Researcher: The target is the UPF0235 protein KKY_3248 from Devosiaceae: MTGPTFYTLLADGARVGLRVTPNADANRIEGARIRADGACLLAVRVCAPPDKGAANTAVIALLAKALSLPKSALTLASGQTSRTKVILVRGEPGPLFSALESLAAR

The starting minibinder is: SDEELERLIREAARAARLGRFTDRFSRRIAREIFSHPGWRAAFARLFQEINSRGRRDLERLYERVRRLDRRARRR

Predicted complex (target, then binder):
């Protein structure tokens, strides 16, 4: 690994950074992207409008499905009104590592 | 976290890179790792530090330690 990644594993889960595009033509995870400032975020598209409740709900549902976790394991930690969001994911770090690495490769 | 715990996990990673990650080695080192508190945190940190080679063996090791933990919590 030569650069930053969009997630940090924890003993009880992971912290995941996202870049969200609302009003998209599909709900889709597009893989890791590096910003101009060097930060790495998981690019996510959702059909929901940018209303902070609707888009946030869609993002949590999409990520939960991709990680094979219940939505209750995911919490929006920051970025309620921002396209740059941080989601806390509860779970075992081993399985989460595998799942998050597969999302990075898209 | 514990220096010994990180040394054990790095030892396992080295064995995996060298193709020496046998079942006997895995069982032994899993028991040593399990004997230290904080093994989940150590794995979490080290998963992201270790290059792609040997990752699958470390994931299997993680699950072996997790299985020991679950057995210890059950009757």
């Amino acid at each position: 690994m030569t650069g930053p990644t969009f997630y940090t594993l924890l003993a009880d889960g992971a912290r995941v950074g996202l870049r969200v595009t609302p009003n998209a033509d599909a709900n889709r995870i597009e893989g890791a992207r590096i910003r101009a400032d060097g930060a790495c975020l998981l690019a996510v598209r959702v059909c929901a409008p940018p209303d902070k409740g609707a888009a946030n709900t869609a993002v949590i549902a999409l990520l939960a499905k991709a990680l094979s976790l219940p939505k209750s394991a995911l919490t929006l930690a920051s970025g309620q009104t921002s396209r740059t969001k941080v989601i806390l994911v509860r779970g075992e770090p081993g399985p989460l590592f595998s799942a998050l690495e597969s999302l990075a490769a898209r | 976290s514990d220096e010994e715990l990180e040394r054990l996990i790095r030892e396992a990673a080295r064995a995996a890179r060298l193709g020496r990650f046998t079942d006997r080695f895995s069982r032994r080192i899993a028991r040593e790792i399990f004997s230290h508190p904080g093994w989940r945190a150590a794995f979490a940190r080290l998963f992201q530090e270790i290059n792609s080679r040997g990752r699958r063996d470390l994931e299997r090791l993680y699950e072996r330690v997790r299985r020991l933990d679950r057995r210890a919590r059950r009757r």

How does it sit?

Modeller: All structures and outcomes here are computed rather than measured. From the binder's third helix, Ala44, Phe47 and Gln48 meet the target strand around Leu9, with Phe47 also reaching target Gly94 and Phe97. From the fourth, Tyr62 covers target Pro93 to Pro95, and Glu59 hydrogen-bonds to target Ser98. Binder Arg40 and Arg66 form salt bridges with target Glu92, and Arg55 with target Glu101.

Researcher: What comes of glutamine 48 to asparagine with serine 52 to arginine?

Modeller: The pair underperforms the starting baseline in silico. The shorter Asn48 keeps its hydrogen bond to the target's Leu9 backbone but loses target Tyr7, while Arg52 only grazes target Glu101. Neither mutation can be blamed alone.

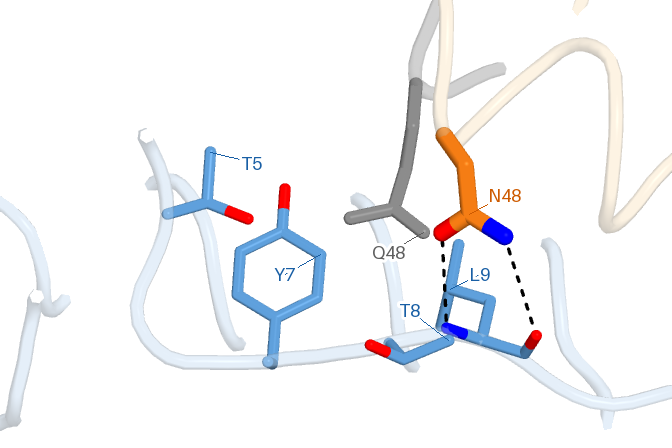
Glutamine 48 to asparagine near target Tyr7, Thr8 and Leu9, with the old side chain gray, the new orange and target residues blue. Dashes in these pictures mark polar contacts in a single prediction; the text counts only contacts that most of the models share.

Researcher: And asparagine 51 to proline with serine 52 to arginine?

Modeller: This outperforms in silico and becomes the baseline. In the binder's loop, Arg52 brushes target Met1 and Glu101, while position 51 has no steady contact either way. Proline may stiffen the loop, but the contacts explain little.

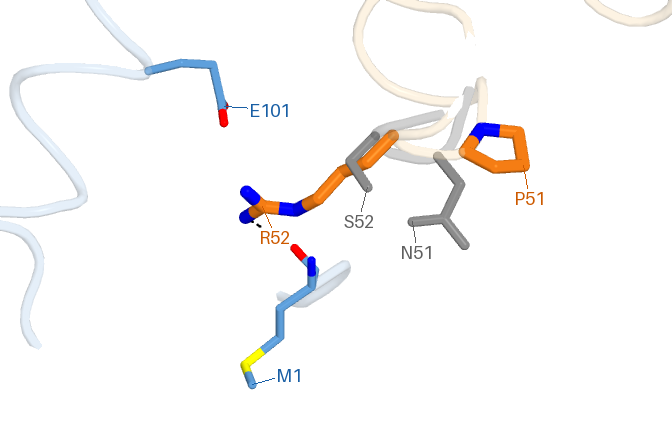
Serine 52 to arginine and asparagine 51 to proline, with target Met1 and Glu101.

Researcher: What about arginine 52 to glutamine and glutamate 59 to phenylalanine?

Modeller: They underperform heavily in silico. Gln52 no longer reaches target Glu101. Phe59 trades contact with target Phe97 and Ser98 for Gly94, so its rigid ring may fit poorly.

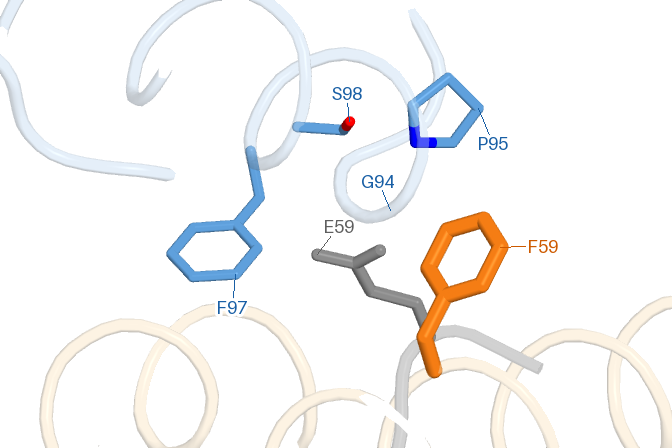
Glutamate 59 to phenylalanine, with target Gly94, Phe97 and Ser98.

Researcher: Alanine 44 to valine, plus glutamate 59 to lysine?

Modeller: That underperforms badly in silico, with no reliable placement on the target. Valine may crowd the spot where Ala44 meets target Leu9 and Leu10, while lysine reverses the charge beside target Ser98.

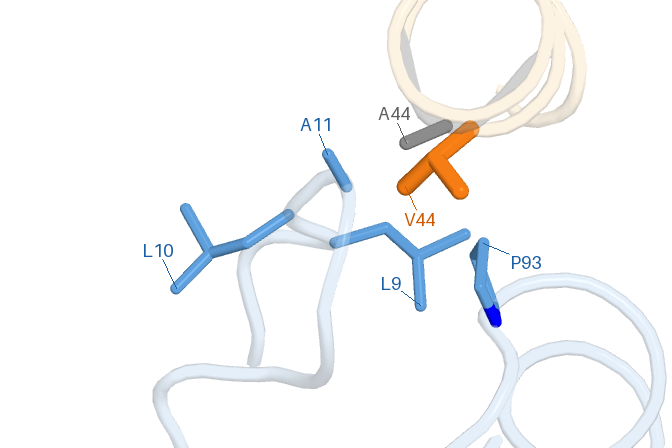
Alanine 44 to valine, overlaid on the baseline pose near target Leu9 and Leu10.

Researcher: Suppose we combine phenylalanine 47 to methionine, glutamine 48 to methionine, glutamate 59 to leucine and tyrosine 62 to alanine?

Modeller: The variant underperforms by far in silico, and its pose is uncertain. It removes the rings covering target Leu9 and Pro93 to Pro95, along with hydrogen bonding to the target's strand, Glu92 and Ser98. The individual costs are inseparable.

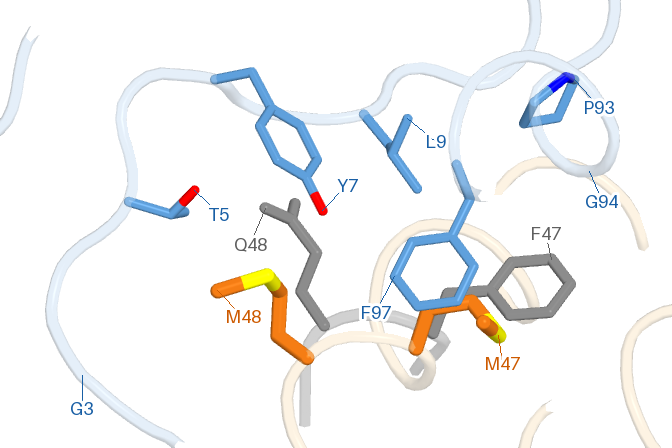
Glutamine 48 and phenylalanine 47 to methionine, overlaid on the baseline pose near target Tyr7, Leu9 and Phe97.

Researcher: How does leucine 18 to alanine fare with glutamine 48 to asparagine?

Modeller: It outperforms in silico, and both mutations carry forward. Asn48 exchanges target Tyr7 for Thr8, retaining the Leu9 backbone bond, and binder Ile50 now rests on target Phe97. Position 18, in the first helix, has no steady target contact. Asn48 also featured in a losing step, so context probably matters.

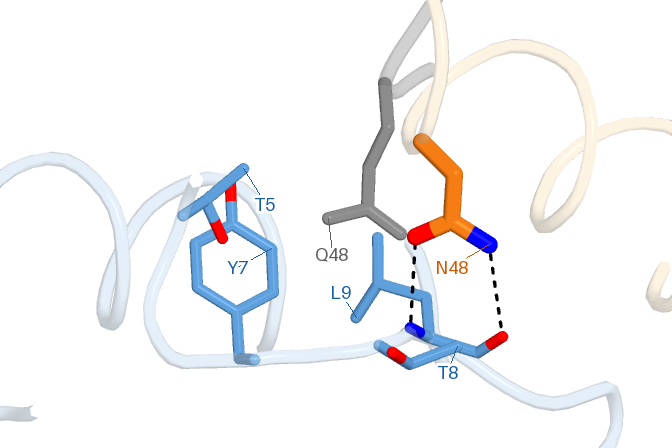
Glutamine 48 to asparagine, with target Tyr7, Thr8 and Leu9.

Researcher: Take arginine 40 to lysine, isoleucine 50 to methionine, proline 51 to tryptophan and arginine 53 to phenylalanine.

Modeller: Together they underperform sharply in silico. Lys40 keeps the salt bridge to target Glu92 but stops packing against it and Ala11. In the loop, Met50 leaves target Phe97 for Gly3, and the new aromatics find little to touch. Lost packing and lost loop stiffness could both contribute.

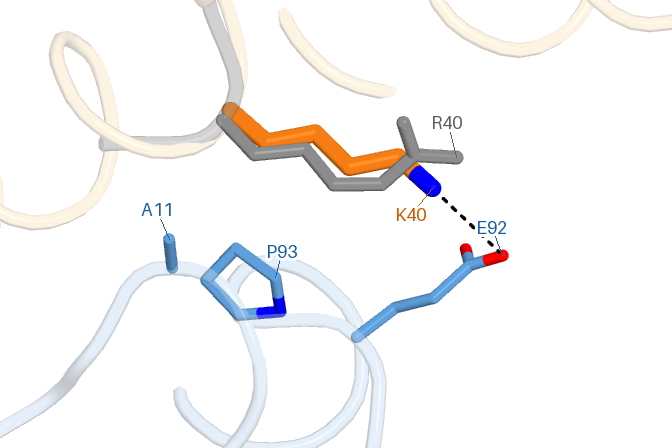
Arginine 40 to lysine, with target Ala11 and Glu92.

Researcher: What of isoleucine 29 to leucine, serine 35 to arginine, arginine 55 to alanine and glutamate 59 to leucine?

Modeller: This set outperforms in silico, giving a new baseline. Ala55 gives up target Met1 and the Glu101 salt bridge but stays on Phe97, and binder Arg52 now pairs with Glu101. Leu59 swaps the hydrogen bond to target Ser98 for nonpolar contact spanning Gly94 and Phe97, which plausibly suits that greasy patch. Positions 29 and 35 make no steady contact, and no mutation earns sole credit.

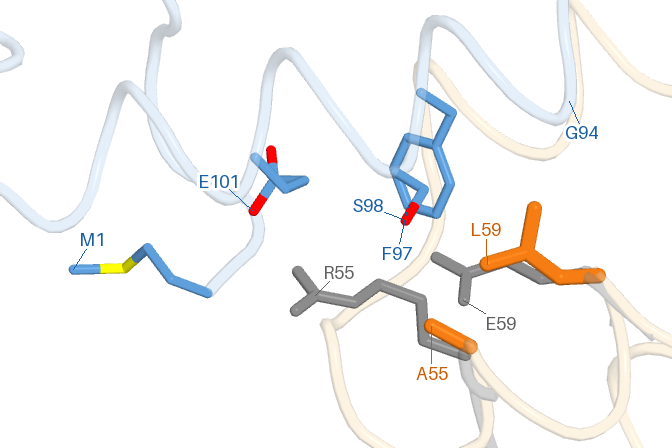
Glutamate 59 to leucine and arginine 55 to alanine, with target Gly94, Phe97, Ser98 and Glu101.

Researcher: Now arginine 40 to isoleucine, asparagine 48 to lysine, arginine 52 to aspartate and glutamate 63 to tryptophan?

Modeller: They underperform severely in silico, leaving no dependable pose. Ile40 cannot pair with target Glu92, Asp52 may repel target Glu101, and Lys48 lacks the amide that bonded to the strand. Tryptophan adds bulk near target Pro95.

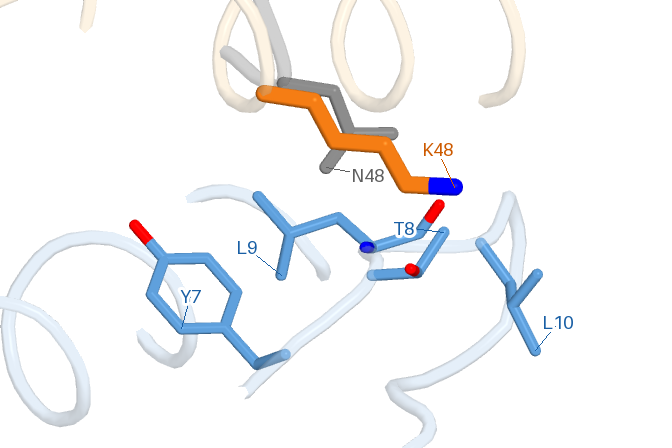
Asparagine 48 to lysine, overlaid on the baseline pose near target Thr8 and Leu9.

Researcher: Phenylalanine 47 to histidine, alongside glutamate 49 to methionine?

Modeller: In silico it underperforms by a wide margin and has no convincing pose. Glu49 only skims target Thr2, so the likelier cause is placing a polar ring between target Leu9 and Phe97.

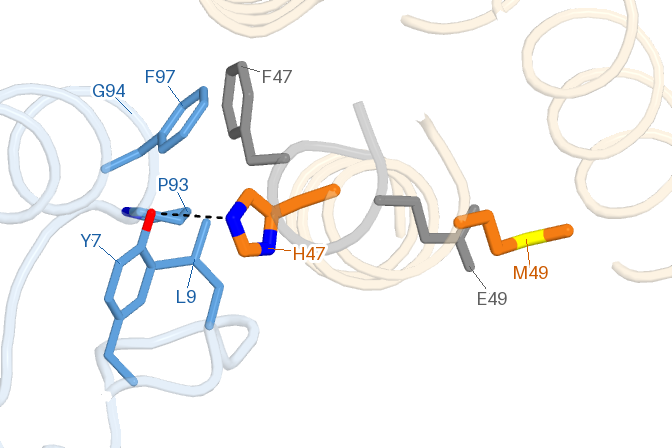
Phenylalanine 47 to histidine and glutamate 49 to methionine, with target Leu9, Gly94 and Phe97.

Researcher: How about arginine 66 to glutamine with alanine 72 to arginine?

Modeller: That roughly matches the baseline in silico and is not kept. A hydrogen bond replaces position 66's salt bridge to target Glu92, suggesting a neutral polar partner suffices. Position 72 stays off the interface.

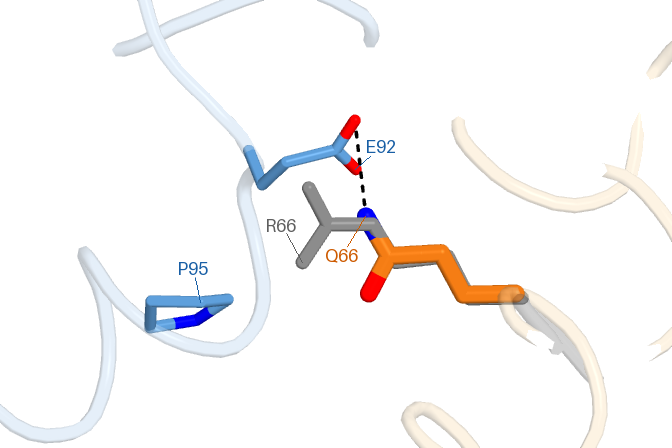
Arginine 66 to glutamine, with target Glu92 and Pro95.

Researcher: And phenylalanine 47 to valine with tyrosine 62 to lysine?

Modeller: These underperform greatly in silico, and the pose shifts. The smaller Val47 keeps target Leu9 and Phe97 but loses Gly94. Lys62 holds none of tyrosine's contacts with target Glu92 to Pro95, and binder Leu59 slips off target Phe97. The rings may help set the binder's position.

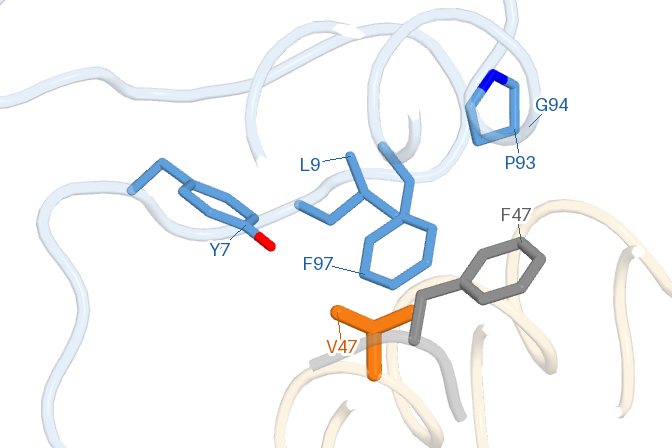
Phenylalanine 47 to valine, with target Leu9, Gly94 and Phe97.

Researcher: What happens with isoleucine 9 to leucine and arginine 52 to serine?

Modeller: The variant draws about level in silico, so the baseline stays. Binder position 9 lies away from the target, and Ser52 drops the salt bridge to target Glu101, which therefore seems dispensable here.

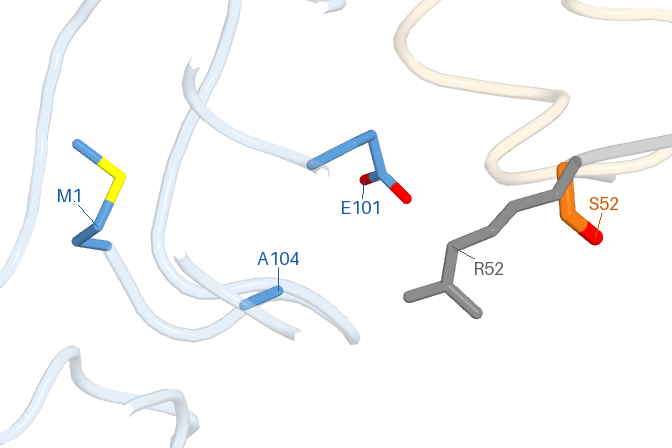
Arginine 52 to serine, with target Met1 and Glu101.

Researcher: Phenylalanine 47 to tyrosine, together with arginine 66 to glutamate?

Modeller: The pair underperforms drastically in silico, without a trustworthy pose. Tyrosine may bury a hydroxyl near target Leu9 and Phe97, while Glu66 would face the like charge of target Glu92. Either could be responsible.

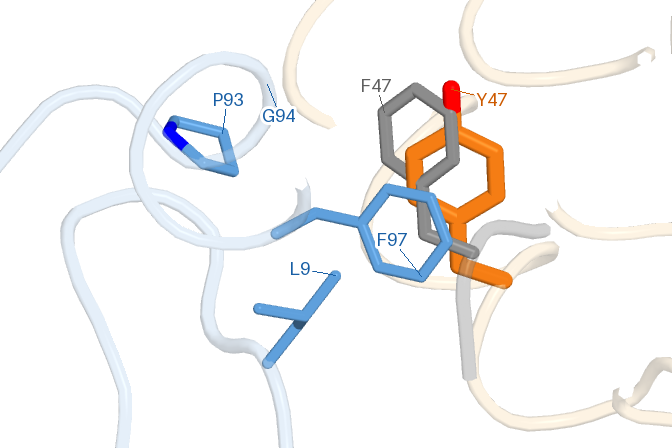
Phenylalanine 47 to tyrosine, with target Leu9, Gly94 and Phe97.

Researcher: Consider alanine 44 to leucine, proline 51 to leucine, leucine 59 to tyrosine and tyrosine 62 to lysine.

Modeller: This underperforms heavily in silico, and no pose is well supported. Larger side chains at 44 and 59 may crowd target Leu9 and Phe97, while the loop loses its proline and target Pro93 to Pro95 lose their covering ring.

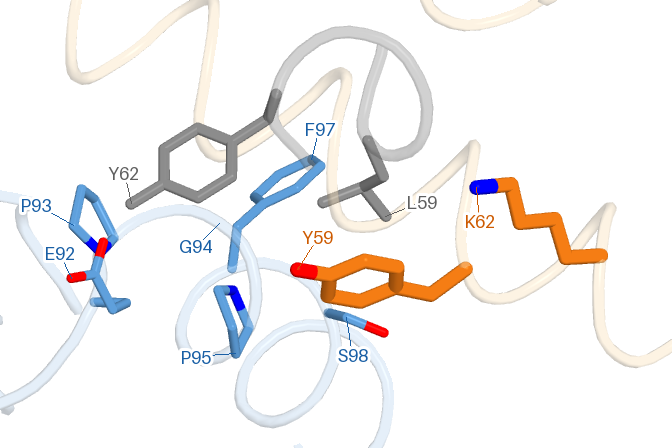
Leucine 59 to tyrosine and tyrosine 62 to lysine, overlaid on the baseline pose near target Glu92, Pro95 and Phe97.

Researcher: What about alanine 41 to isoleucine and proline 51 to lysine?

Modeller: They underperform by far in silico. Yet Ile41 presses on target Ala11, and Lys51 on target Met1 and Thr2, where their predecessors made only glancing contact. The contacts don't explain the drop; a looser loop might.

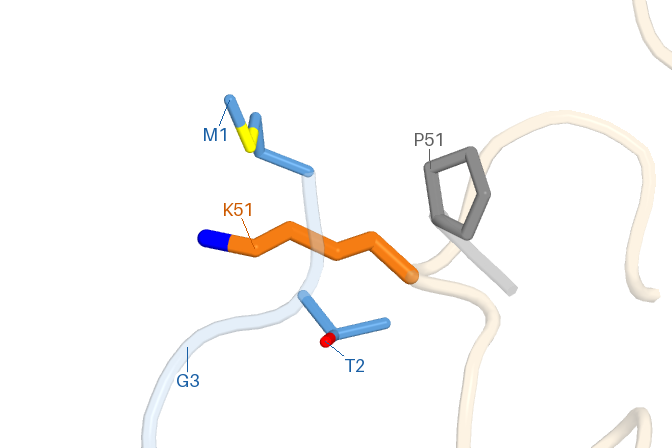
Proline 51 to lysine, with target Met1 and Thr2.

Researcher: Arginine 40 to asparagine, plus tyrosine 62 to lysine?

Modeller: In silico this underperforms badly, with the placement unresolved. Both original residues bond to target Glu92 and pack beside it. Asparagine is probably too short for that, and lysine offers the target's prolines no flat face.

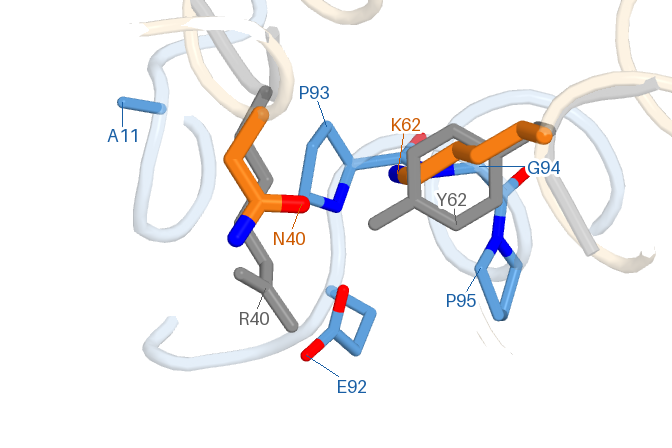
Tyrosine 62 to lysine and arginine 40 to asparagine, overlaid on the baseline pose near target Ala11, Glu92 and Pro95.

Researcher: And arginine 17 to alanine with proline 51 to leucine?

Modeller: It underperforms steeply in silico and lacks a credible pose. Arg17 has no steady target contact and Pro51 just brushes target Met1 and Thr2, so the cause may lie in the binder's own shape.

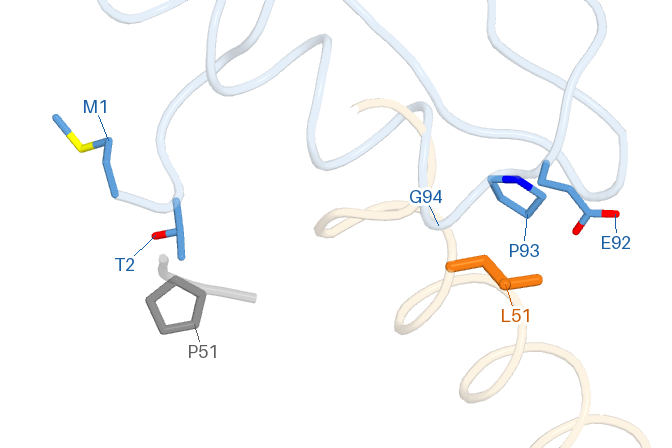
Proline 51 to leucine, overlaid on the baseline pose near target Met1 and Thr2.

Researcher: Which design comes out best?

Modeller: The baseline carrying Ala18, Leu29, Arg35, Asn48, Pro51, Arg52, Ala55 and Leu59. It far outperforms the start in silico, with a confidently predicted interface: SDEELERLIREAARAARAGRFTDRFSRRLAREIFRHPGWRAAFARLFNEIPRRGARDLLRLYERVRRLDRRARRR

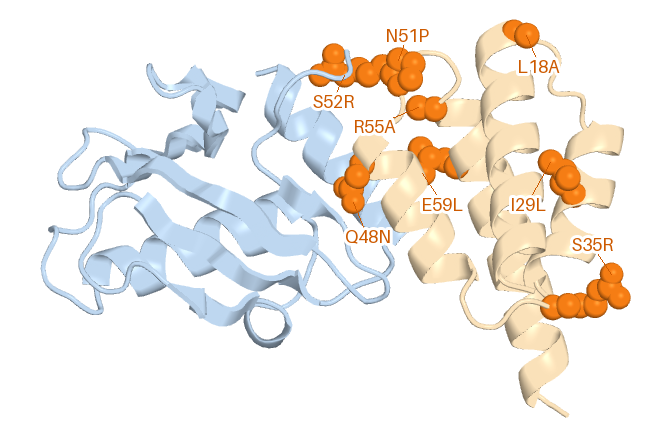
The final complex, with the target pale blue, the binder pale orange and side chains that differ from the start as orange spheres.

Researcher: What does this target want from a binder?

Modeller: The predictions favor nonpolar cover for target Leu9, Gly94 and Phe97, supplied by binder Phe47 and Leu59, with small alanines at 44 and 55. They favor an amide at 48 for the target's strand backbone, Tyr62 over the target's prolines, and Arg40 against target Glu92. Binder position 66 appears to accept arginine or glutamine, and 52 arginine or serine. Proline seems preferred at 51, perhaps for loop shape.

They argue against replacing Phe47, Tyr62, Arg40 or Pro51, enlarging Ala44, putting an aromatic at 59, or facing target Glu92 and Glu101 with acidic side chains. Since the mutations always come in groups, each preference remains an inference.